Designing a nanobody against a DUF2237 domain-containing protein

Target, a DUF2237 domain-containing protein: MTDSEDRNVEGDALEPCSTDPETGYLRDGNCRHLARDPGRHEVCAVLTDEFLSFSRAQGNDLVTPRPEMNFPGLEPGDRWCLCLPRWIEAKAAGVAPPVVLAATNESVLEAVDHETLREYAAD

Starting nanobody, numbered sequentially along its chain: EVQLVESGGGLVQPGGSLRLSCAASGFLIRLYWMSWVRQAPGKGLEWIGRIDTEGDTKYNPSLKSLVTISRDNSKNTLYLQMNSLRAEDTATYYCARMDVDEVTLVVYFSIWGQGTTVTVSS

Predicted complex (target, then binder):
């Protein structure tokens, strides 16, 4: 399997975000930057109850299972390649989840500076 | 507050040109795919085209020779350039923000402007 040549916000090779749950625009576990991805699923976030509740209220329901899509619903603690605009929206509301820097795409730096992302680092 | 406001519509002669603007507030257009859509009187919605976050455009094949979509990220504004206008281009023109359902990955228009009317008449 040929891995993506994407880099993370630290300048290293992009690490997988999660394969359980399977995340990413391609559902291959990676927060890839893809020209065809309108959502920019580039932020590897460690989901929190607070974020999940907020995001659901904003029309991004990640909690409700959708068995027909093989989507079990996400829980606090799960990692997910979150759409960049959704993370920014949550930050503006004071509820942005922590991010896994090694698994967050460098393309995010066009909109969010590195110092800001480090403040939200999940370790 | 998230808002899109179109402007630049009006009366234009056949063969003429017009540039429409779409000013966005409450979000950054550089983070979203954006579309132009039009509706002729008594007709349904007709998609014109979209610009992606990298600035690449895609157009309705029937209109591609007549229109150009661009944006100015520093002004948070989307543009539609129309050339060689015909009476059949008379319509209300809307800009719309594109979003994606996180689970299904289906793209939809989440925010619409109020529209600006273009009338092509001699």
């Amino acid at each position: 399997m040929t891995d993506s040549e994407d880099r993370n916000v630290e300048g290293d090779a992009l690490e997988p975000c999660s394969t359980d749950p399977e995340t990413g625009y391609l559902r291959d576990g990676n927060c890839r930057h893809l020209a065809r991805d309108p959502g920019r699923h580039e932020v590897c976030a460690v989901l929190t109850d607070e974020f999940l509740s907020f995001s659901r209220a904003q029309g991004n329901d990640l909690v409700t299972p959708r068995p027909e899509m093989n989507f079990p619903g996400l829980e606090p603690g799960d990692r997910w390649c979150l759409c960049l605009p959704r993370w920014i929206e949550a930050k503006a509301a004071g509820v942005a989840p922590p991010v896994v820097l090694a698994a967050t795409n460098e393309s995010v730096l066009e909109a969010v500076d590195h110092e800001t992302l480090r403040e939200y680092a999940a370790d | 507050e998230v808002q899109l406001v179109e402007s630049g519509g009006g009366l234009v002669q056949p063969g003429g040109s017009l540039r429409l603007s779409c000013a966005a507030s409450g979000f950054l257009i550089r983070l979203y795919w954006m579309s132009w859509v039009r509706q002729a009187p008594g007709k349904g919605l007709e998609w014109i085209g979209r610009i992606d976050t990298e600035g690449d455009t895609k157009y309705n094949p029937s209109l591609k020779s007549l229109v150009t979509i661009s944006r100015d990220n520093s002004k948070n504004t989307l543009y539609l350039q129309m050339n060689s206008l015909r009476a059949e281009d008379t319509a209300t023109y809307y800009c719309a923000r594109m979003d994606v359902d996180e689970v299904t990955l289906v793209v939809y228009f989440s925010i619409w402007g109020q529209g600006t009317t273009v009338t092509v008449s001699s």

All structures and binding effects described here are computed, not measured.

1. What happens when the binder's Asp52, in CDR2, is swapped to Asn? Result: The candidate ranks about level with the starting design, which remains the baseline. Both side chains only graze target Ala35, so the negative charge that is removed seems to matter little here.

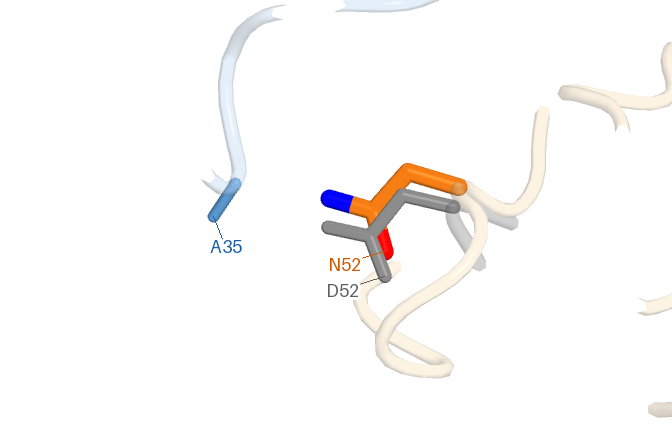
Binder Asp52 to Asn beside target Ala35, with the old side chain gray, the new one orange and the target's residues blue. These views use one predicted model apiece and draw its polar contacts as dashes; the text counts only contacts that most of the models share.

2. How does the binder fare with Trp33 to Tyr in CDR1 and Val103 to Thr in CDR3? Result: It scores below the baseline. Trp33 lies against target Arg36 and Pro38, whereas Tyr keeps only the Pro38 packing and hydrogen bonds to the target's Ala35 backbone. Thr103 gains a hydrogen bond to target Arg66 but loses valine's contact with Met69 and its backbone bond to Arg27. The new polar contacts may not repay the lost packing, though neither swap is isolated.

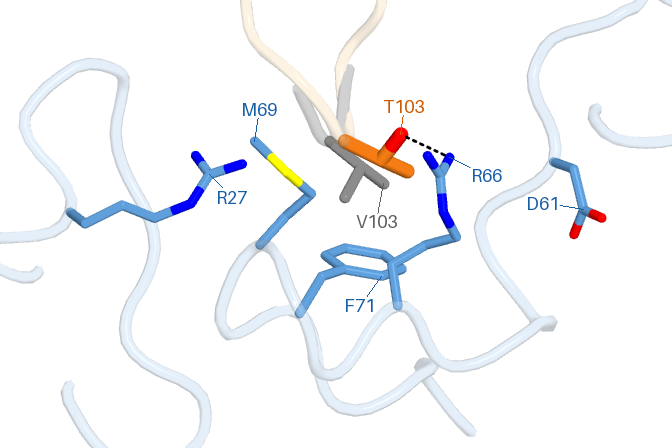
Binder Val103 to Thr, with target Arg27, Arg66, Met69 and Phe71.

3. What is the effect of Glu54 to Val in the binder's CDR2? Result: Predicted affinity is about unchanged, and the baseline stays. Glutamate hydrogen bonds to target His33, which valine merely brushes, and binder Val100 picks up a contact with target Pro38. The hydrogen bond appears dispensable.

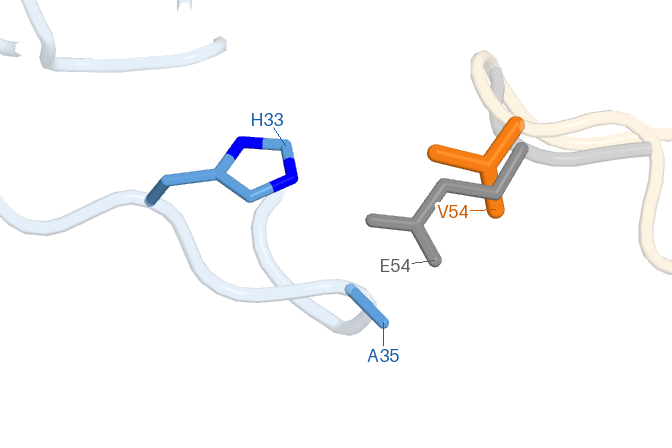
Binder Glu54 to Val, with target His33 and Ala35.

4. How does Val100 to Ile, in the binder's CDR3, compare? Result: This candidate ranks higher and becomes the baseline. Valine rests on target Gly39, while isoleucine reaches Tyr25, Pro38 and His41. Binder Leu31 also gains contact with target Ala111. Isoleucine keeps valine's branched, nonpolar character and adds one carbon, which probably fills the space among these target rings more completely.

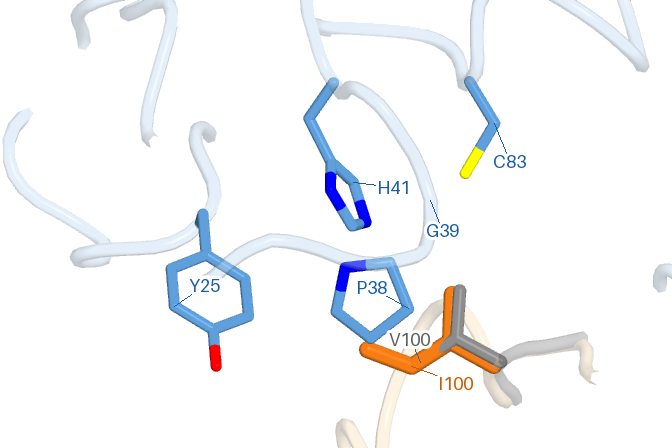
Binder Val100 to Ile, with target Tyr25, Pro38, Gly39 and His41.

5. What follows from pairing Glu54 to Pro with Leu105 to Gln in the binder's CDR3? Result: The predicted effect is negative, and neither swap is kept. Proline trades the hydrogen bond to target His33 for packing on Ala35. Gln105 lies on target Tyr25, as leucine does, and adds a bond to its backbone, while binder Glu102 loses contact with target Asn60. A polar amide may suit the aromatic ring less well, or proline may strain CDR2.

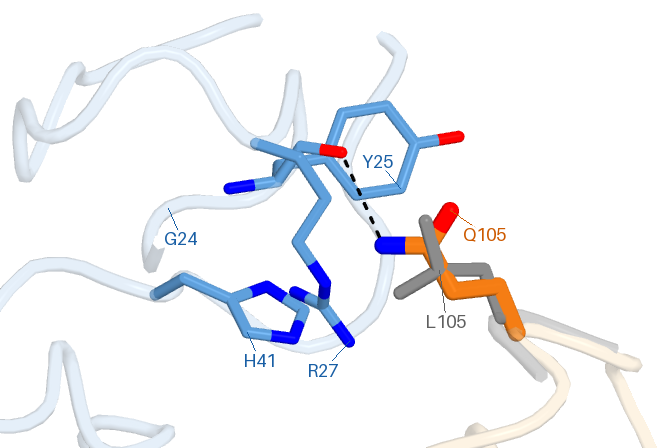
Binder Leu105 to Gln, with target Tyr25, Arg27 and His41.

6. What do Arg30 to Phe, Asp52 to Asn and Asp99 to Asn, one in each binder CDR, do together? Result: The combination is computed to be favorable, and all three swaps enter the baseline. Arg30 only skims target Arg40, Glu110 and Ala111, but phenylalanine settles against the helical Glu110 and Ala111, and binder Leu31 gains target Leu84. Asn52 still grazes target Ala35, and Asn99 lightly meets target Arg86 where aspartate had no steady partner. The ring's new packing is a plausible cause, but the credit cannot be assigned to one swap.

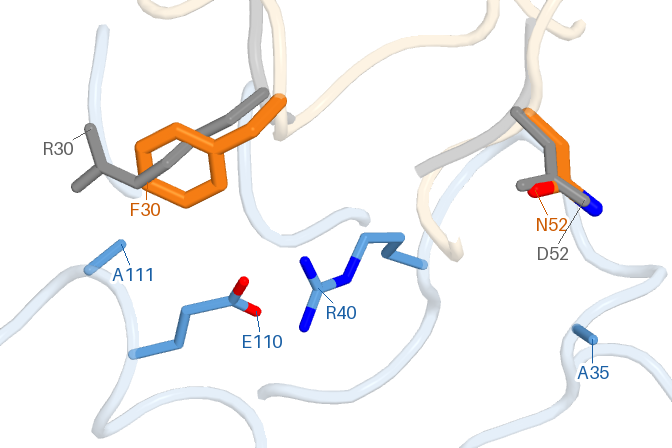
Binder Arg30 to Phe and Asp52 to Asn, with target Ala35, Arg40, Glu110 and Ala111.

7. How does the binder respond to Thr53 to Glu in CDR2, with Ile100 to Ser and Glu102 to Val in CDR3? Result: It ranks far lower. The candidate cannot be placed reliably on the target, so only the old contacts offer clues. Thr53 lies against target Arg40, and Ile100 against Tyr25, Pro38 and His41. Binder Glu102 hydrogen bonds with target Arg27, Trp80 and Cys83, partly through backbone atoms. Serine offers less nonpolar surface and valine's side chain cannot hydrogen bond, so several supports may fail at once.

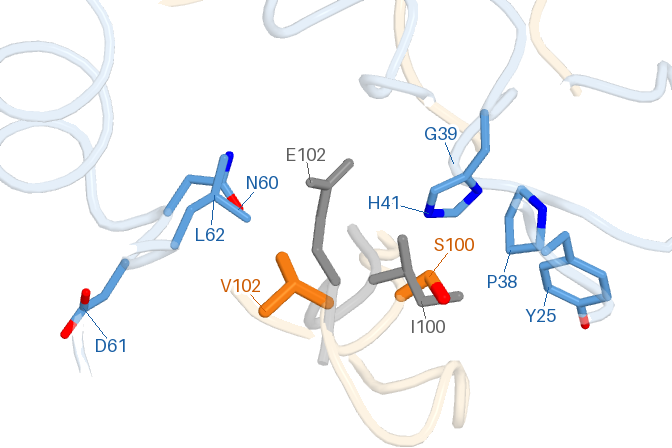
Binder Glu102 to Val and Ile100 to Ser, with target Tyr25, Pro38, His41, Asn60 and Leu62.

8. What does the binder's Thr53 to Ile do alone? Result: Predicted affinity is much lower than the baseline's. Both residues sit against target Arg40, so the contacts do not explain the drop. The site may need threonine's smaller size or its hydroxyl group.

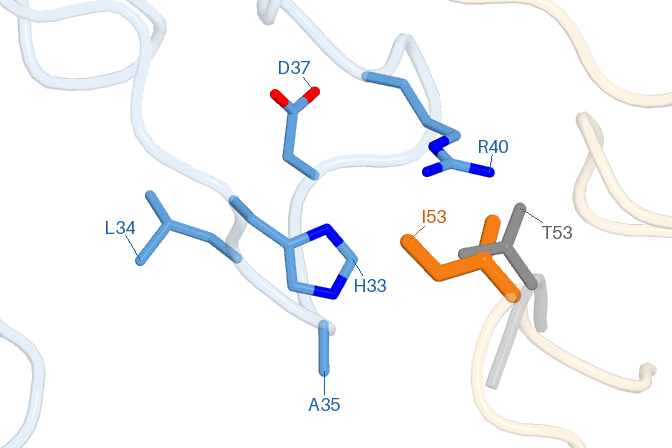
Binder Thr53 to Ile, with target His33, Ala35, Asp37 and Arg40.

9. Where does Val103 to Leu, in CDR3, leave the binder? Result: It scores below the baseline, so valine stays. Valine nestles against target Arg66, Met69 and Phe71. Leucine gives up Met69, reaches target Leu62 and Trp80, and makes a backbone hydrogen bond to Arg27. Touching more residues need not mean fitting better. Threonine at this position also loses Met69, which hints that this nonpolar contact is useful.

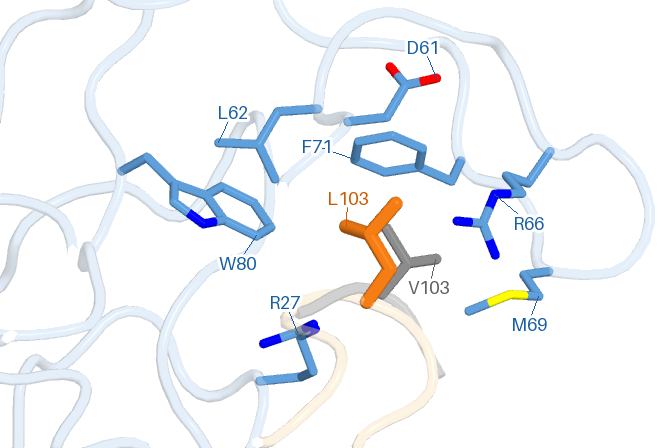
Binder Val103 to Leu, with target Arg27, Leu62, Arg66, Met69, Phe71 and Trp80.

10. What comes of Trp33 to Phe in the binder's CDR1? Result: The predicted effect is neutral, and the baseline keeps tryptophan. Phenylalanine preserves the packing on target Arg36 and Pro38 and also meets Asp37. A smaller aromatic ring seems sufficient to cover this target loop.

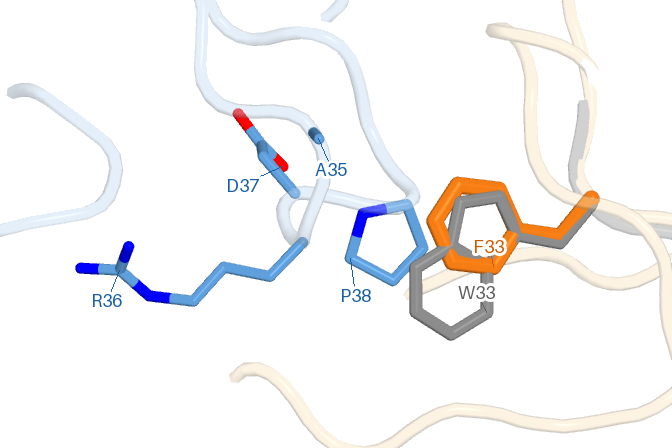
Binder Trp33 to Phe, with target Arg36, Asp37 and Pro38.

11. What if the binder combines Trp33 to Phe with Lys58 to Glu in CDR2 and Thr104 to Ser in CDR3? Result: The candidate scores about even with the baseline and is not adopted. Phe33 again covers target Arg36 through Pro38. Binder position 58 has no lasting contact with either charge. Ser104 rests on target Met69, which threonine only brushes, while binder Leu31 loses target Leu84. These changes may be individually small or may cancel.

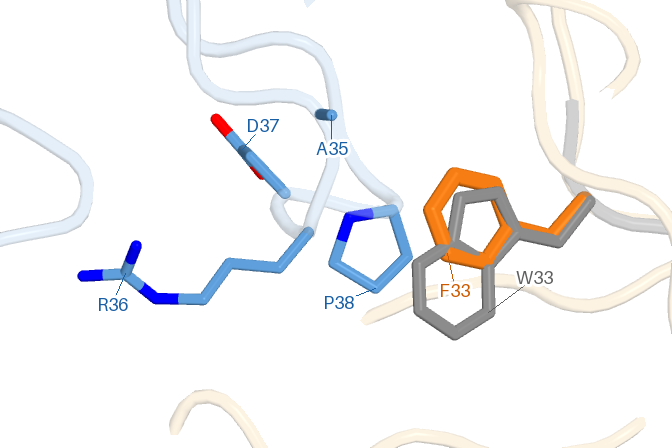
Binder Trp33 to Phe, beside target Ala35 through Pro38.

12. How do Phe30 to Tyr, Tyr32 to Val and Trp33 to Ile, all in the binder's CDR1, play out? Result: Together they are computed to be strongly unfavorable. Tyr30 keeps target Glu110 but loses Ala111, Val32 retains target Pro85, and Ile33 keeps target Pro38 but loses Arg36. Binder Ile100 also parts from target Tyr25. Thinner packing across several sites is the likely cause, with no single swap clearly responsible.

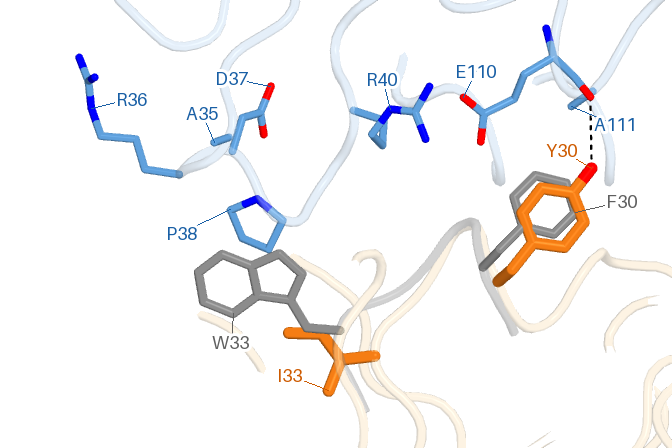
Binder Phe30 to Tyr and Trp33 to Ile, with target Arg36, Pro38, Glu110 and Ala111.

13. How does the binder's Glu54 to Val behave on the present baseline? Result: It again ranks about the same, and glutamate stays. A hydrogen bond to target His33 and packing on Ala35 give way to glancing contacts with both. This supports the inference that those interactions contribute little overall.

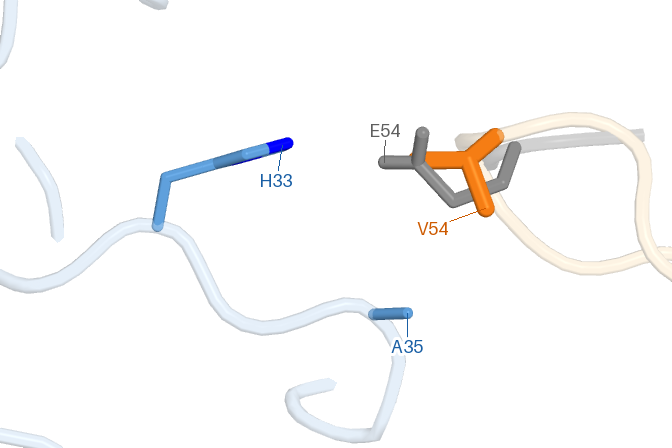
Binder Glu54 to Val, near target His33 and Ala35.

14. What is the outcome of Leu31 to Gln in the binder's CDR1? Result: The candidate scores far below the baseline. Leucine presses against Leu84 on a target helix, whereas glutamine only skims target Pro85, Ile88 and Ala111. Binder Phe30 also loses target Ala111, and binder Glu54 loses target Ala35. A polar amide is probably a poor match for this hydrophobic patch, and the disturbance seems to spread to other contacts.

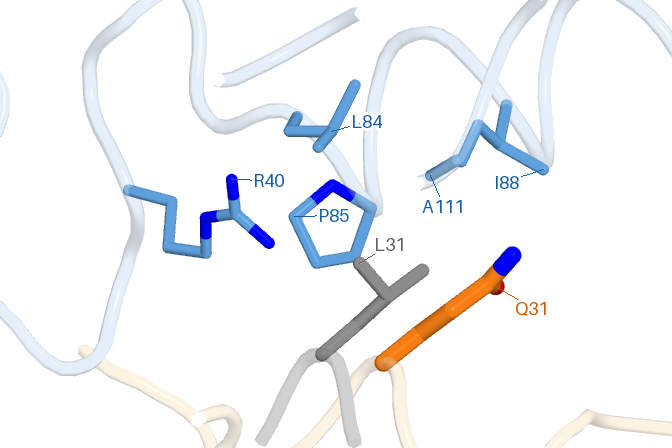
Binder Leu31 to Gln, with target Leu84, Pro85, Ile88 and Ala111.

15. What happens with Glu54 to Arg and Leu105 to Phe in the binder? Result: Predicted affinity is lower, so the baseline stands. Arginine keeps target Ala35 but loses the bond to His33. Phe105 touches target Arg27 as well as Tyr25, while binder Ile100 loses its own contact with Tyr25. The larger ring may compete with Ile100 for that surface, although the charge reversal at position 54 could also contribute.

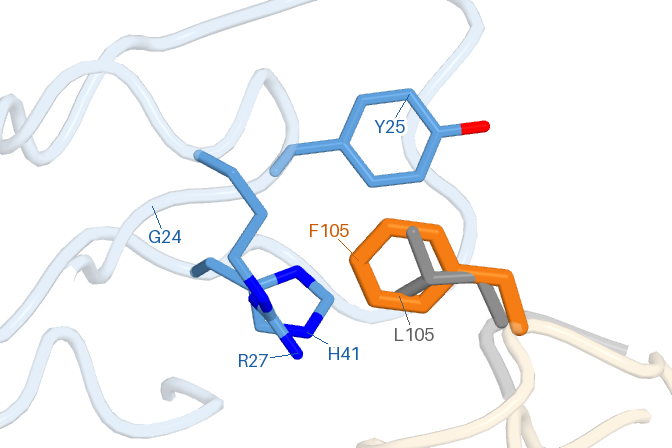
Binder Leu105 to Phe, with target Tyr25, Arg27 and His41.

16. How does a binder carrying Trp33 to Tyr and Leu105 to Trp compare? Result: The predicted effect is strongly negative. Tyr33 hydrogen bonds to the backbone of target Ala35 and Arg36 and lies on Asp37 and Pro38, giving up tryptophan's packing on Arg36. Trp105 spreads from target Tyr25 to Arg27 and His41, and binder Ile100 again loses Tyr25. Crowding is a reasonable reading, but both candidates containing Tyr33 rank lower, so it may share the blame.

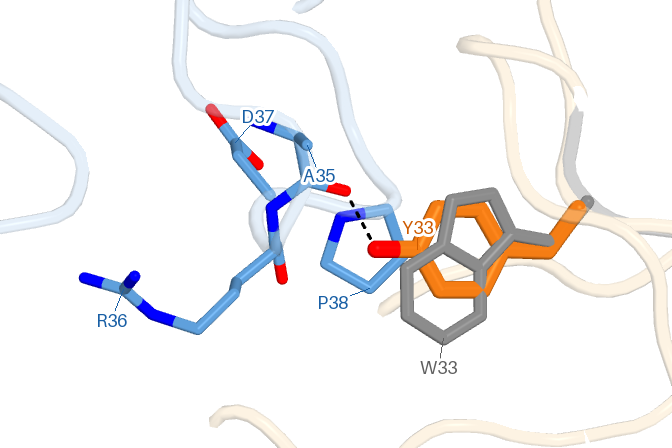
Binder Trp33 to Tyr, with target Ala35, Arg36, Asp37 and Pro38.

17. What do Met98 to Glu and Val107 to Thr do in the binder's CDR3? Result: The candidate scores above the baseline and replaces it. Position 98 has no steady target contact before or after, and threonine sits on target Pro38 just as valine does. The differences appear elsewhere: binder Glu102 gains a salt bridge with target Arg27 and a hydrogen bond to His41, while binder Asp101 loses its salt bridge with target Arg66. The pair may act indirectly, by shifting how CDR3 sits.

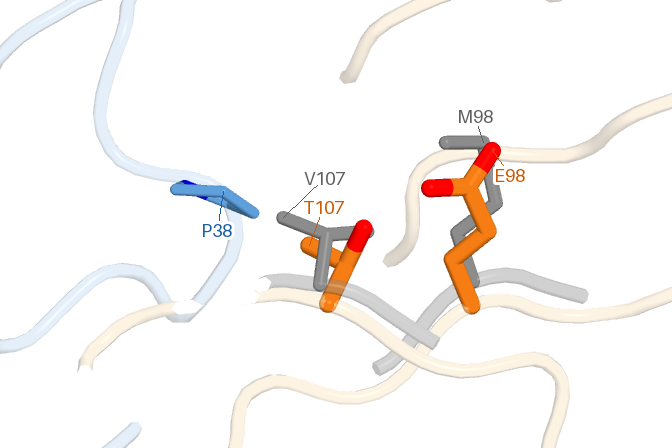
Binder Val107 to Thr and Met98 to Glu, with target Pro38.

18. What is the effect of Tyr108 to Trp in the binder's CDR3? Result: The swap is computed to be unfavorable and is dropped. Tyrosine lightly touches target Gly59 and Arg86, while tryptophan finds no stable partner. Binder Ile100 also loses target Tyr25 and Gly39, suggesting that the larger ring unsettles the loop.

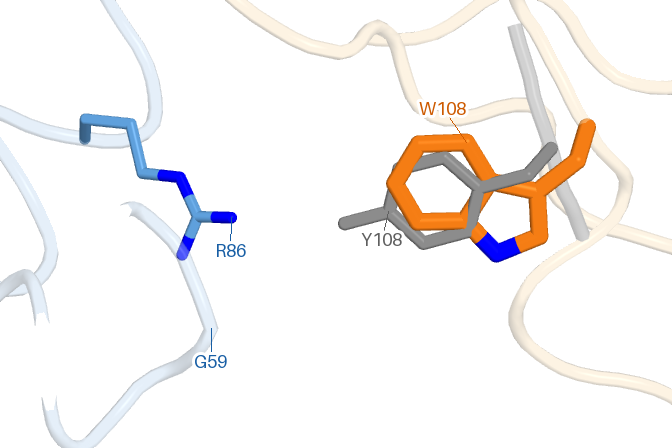
Binder Tyr108 to Trp, with target Gly59 and Arg86.

The best design overall is candidate 17, which ranks far higher than the starting nanobody and has a confidently predicted interface. It carries Arg30 to Phe, Asp52 to Asn, Met98 to Glu, Asp99 to Asn, Val100 to Ile and Val107 to Thr.

Final sequence: EVQLVESGGGLVQPGGSLRLSCAASGFLIFLYWMSWVRQAPGKGLEWIGRINTEGDTKYNPSLKSLVTISRDNSKNTLYLQMNSLRAEDTATYYCARENIDEVTLVTYFSIWGQGTTVTVSS

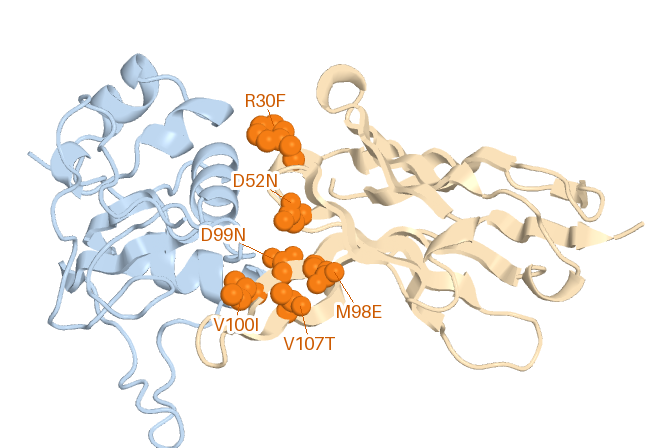
The final complex, with the target pale blue, the binder pale orange and the side chains that differ from the start as orange spheres.

Against this target, the predictions favor a nonpolar face on CDR1. Binder Phe30, Leu31 and Tyr32 cover the target helices around Leu84, Pro85 and Ala111, with the clearest need for a hydrophobic side chain at position 31. Binder position 33 accepts Trp or Phe over target Arg36 and Pro38. In CDR2, the small Thr53 is preferred against target Arg40, while position 52 tolerates Asp or Asn and position 54 Glu or Val.

In CDR3, the predictions favor aliphatic side chains of well-matched size: Ile100 among target Tyr25, Pro38 and His41, Val103 against target Met69 and Phe71, and Leu105 on target Tyr25. Binder Glu102 supplies the polar links to target Arg27, His41 and Trp80, although its contribution is never isolated. Binder Glu98 and Thr107 are favored as a pair.

The predictions argue most directly against Gln31, Ile53, Leu103 and Trp108 in the binder. More tentatively, they disfavor large rings at position 105, changes that pull Ile100 away from target Tyr25, and hydrogen bonds gained at the expense of nonpolar packing.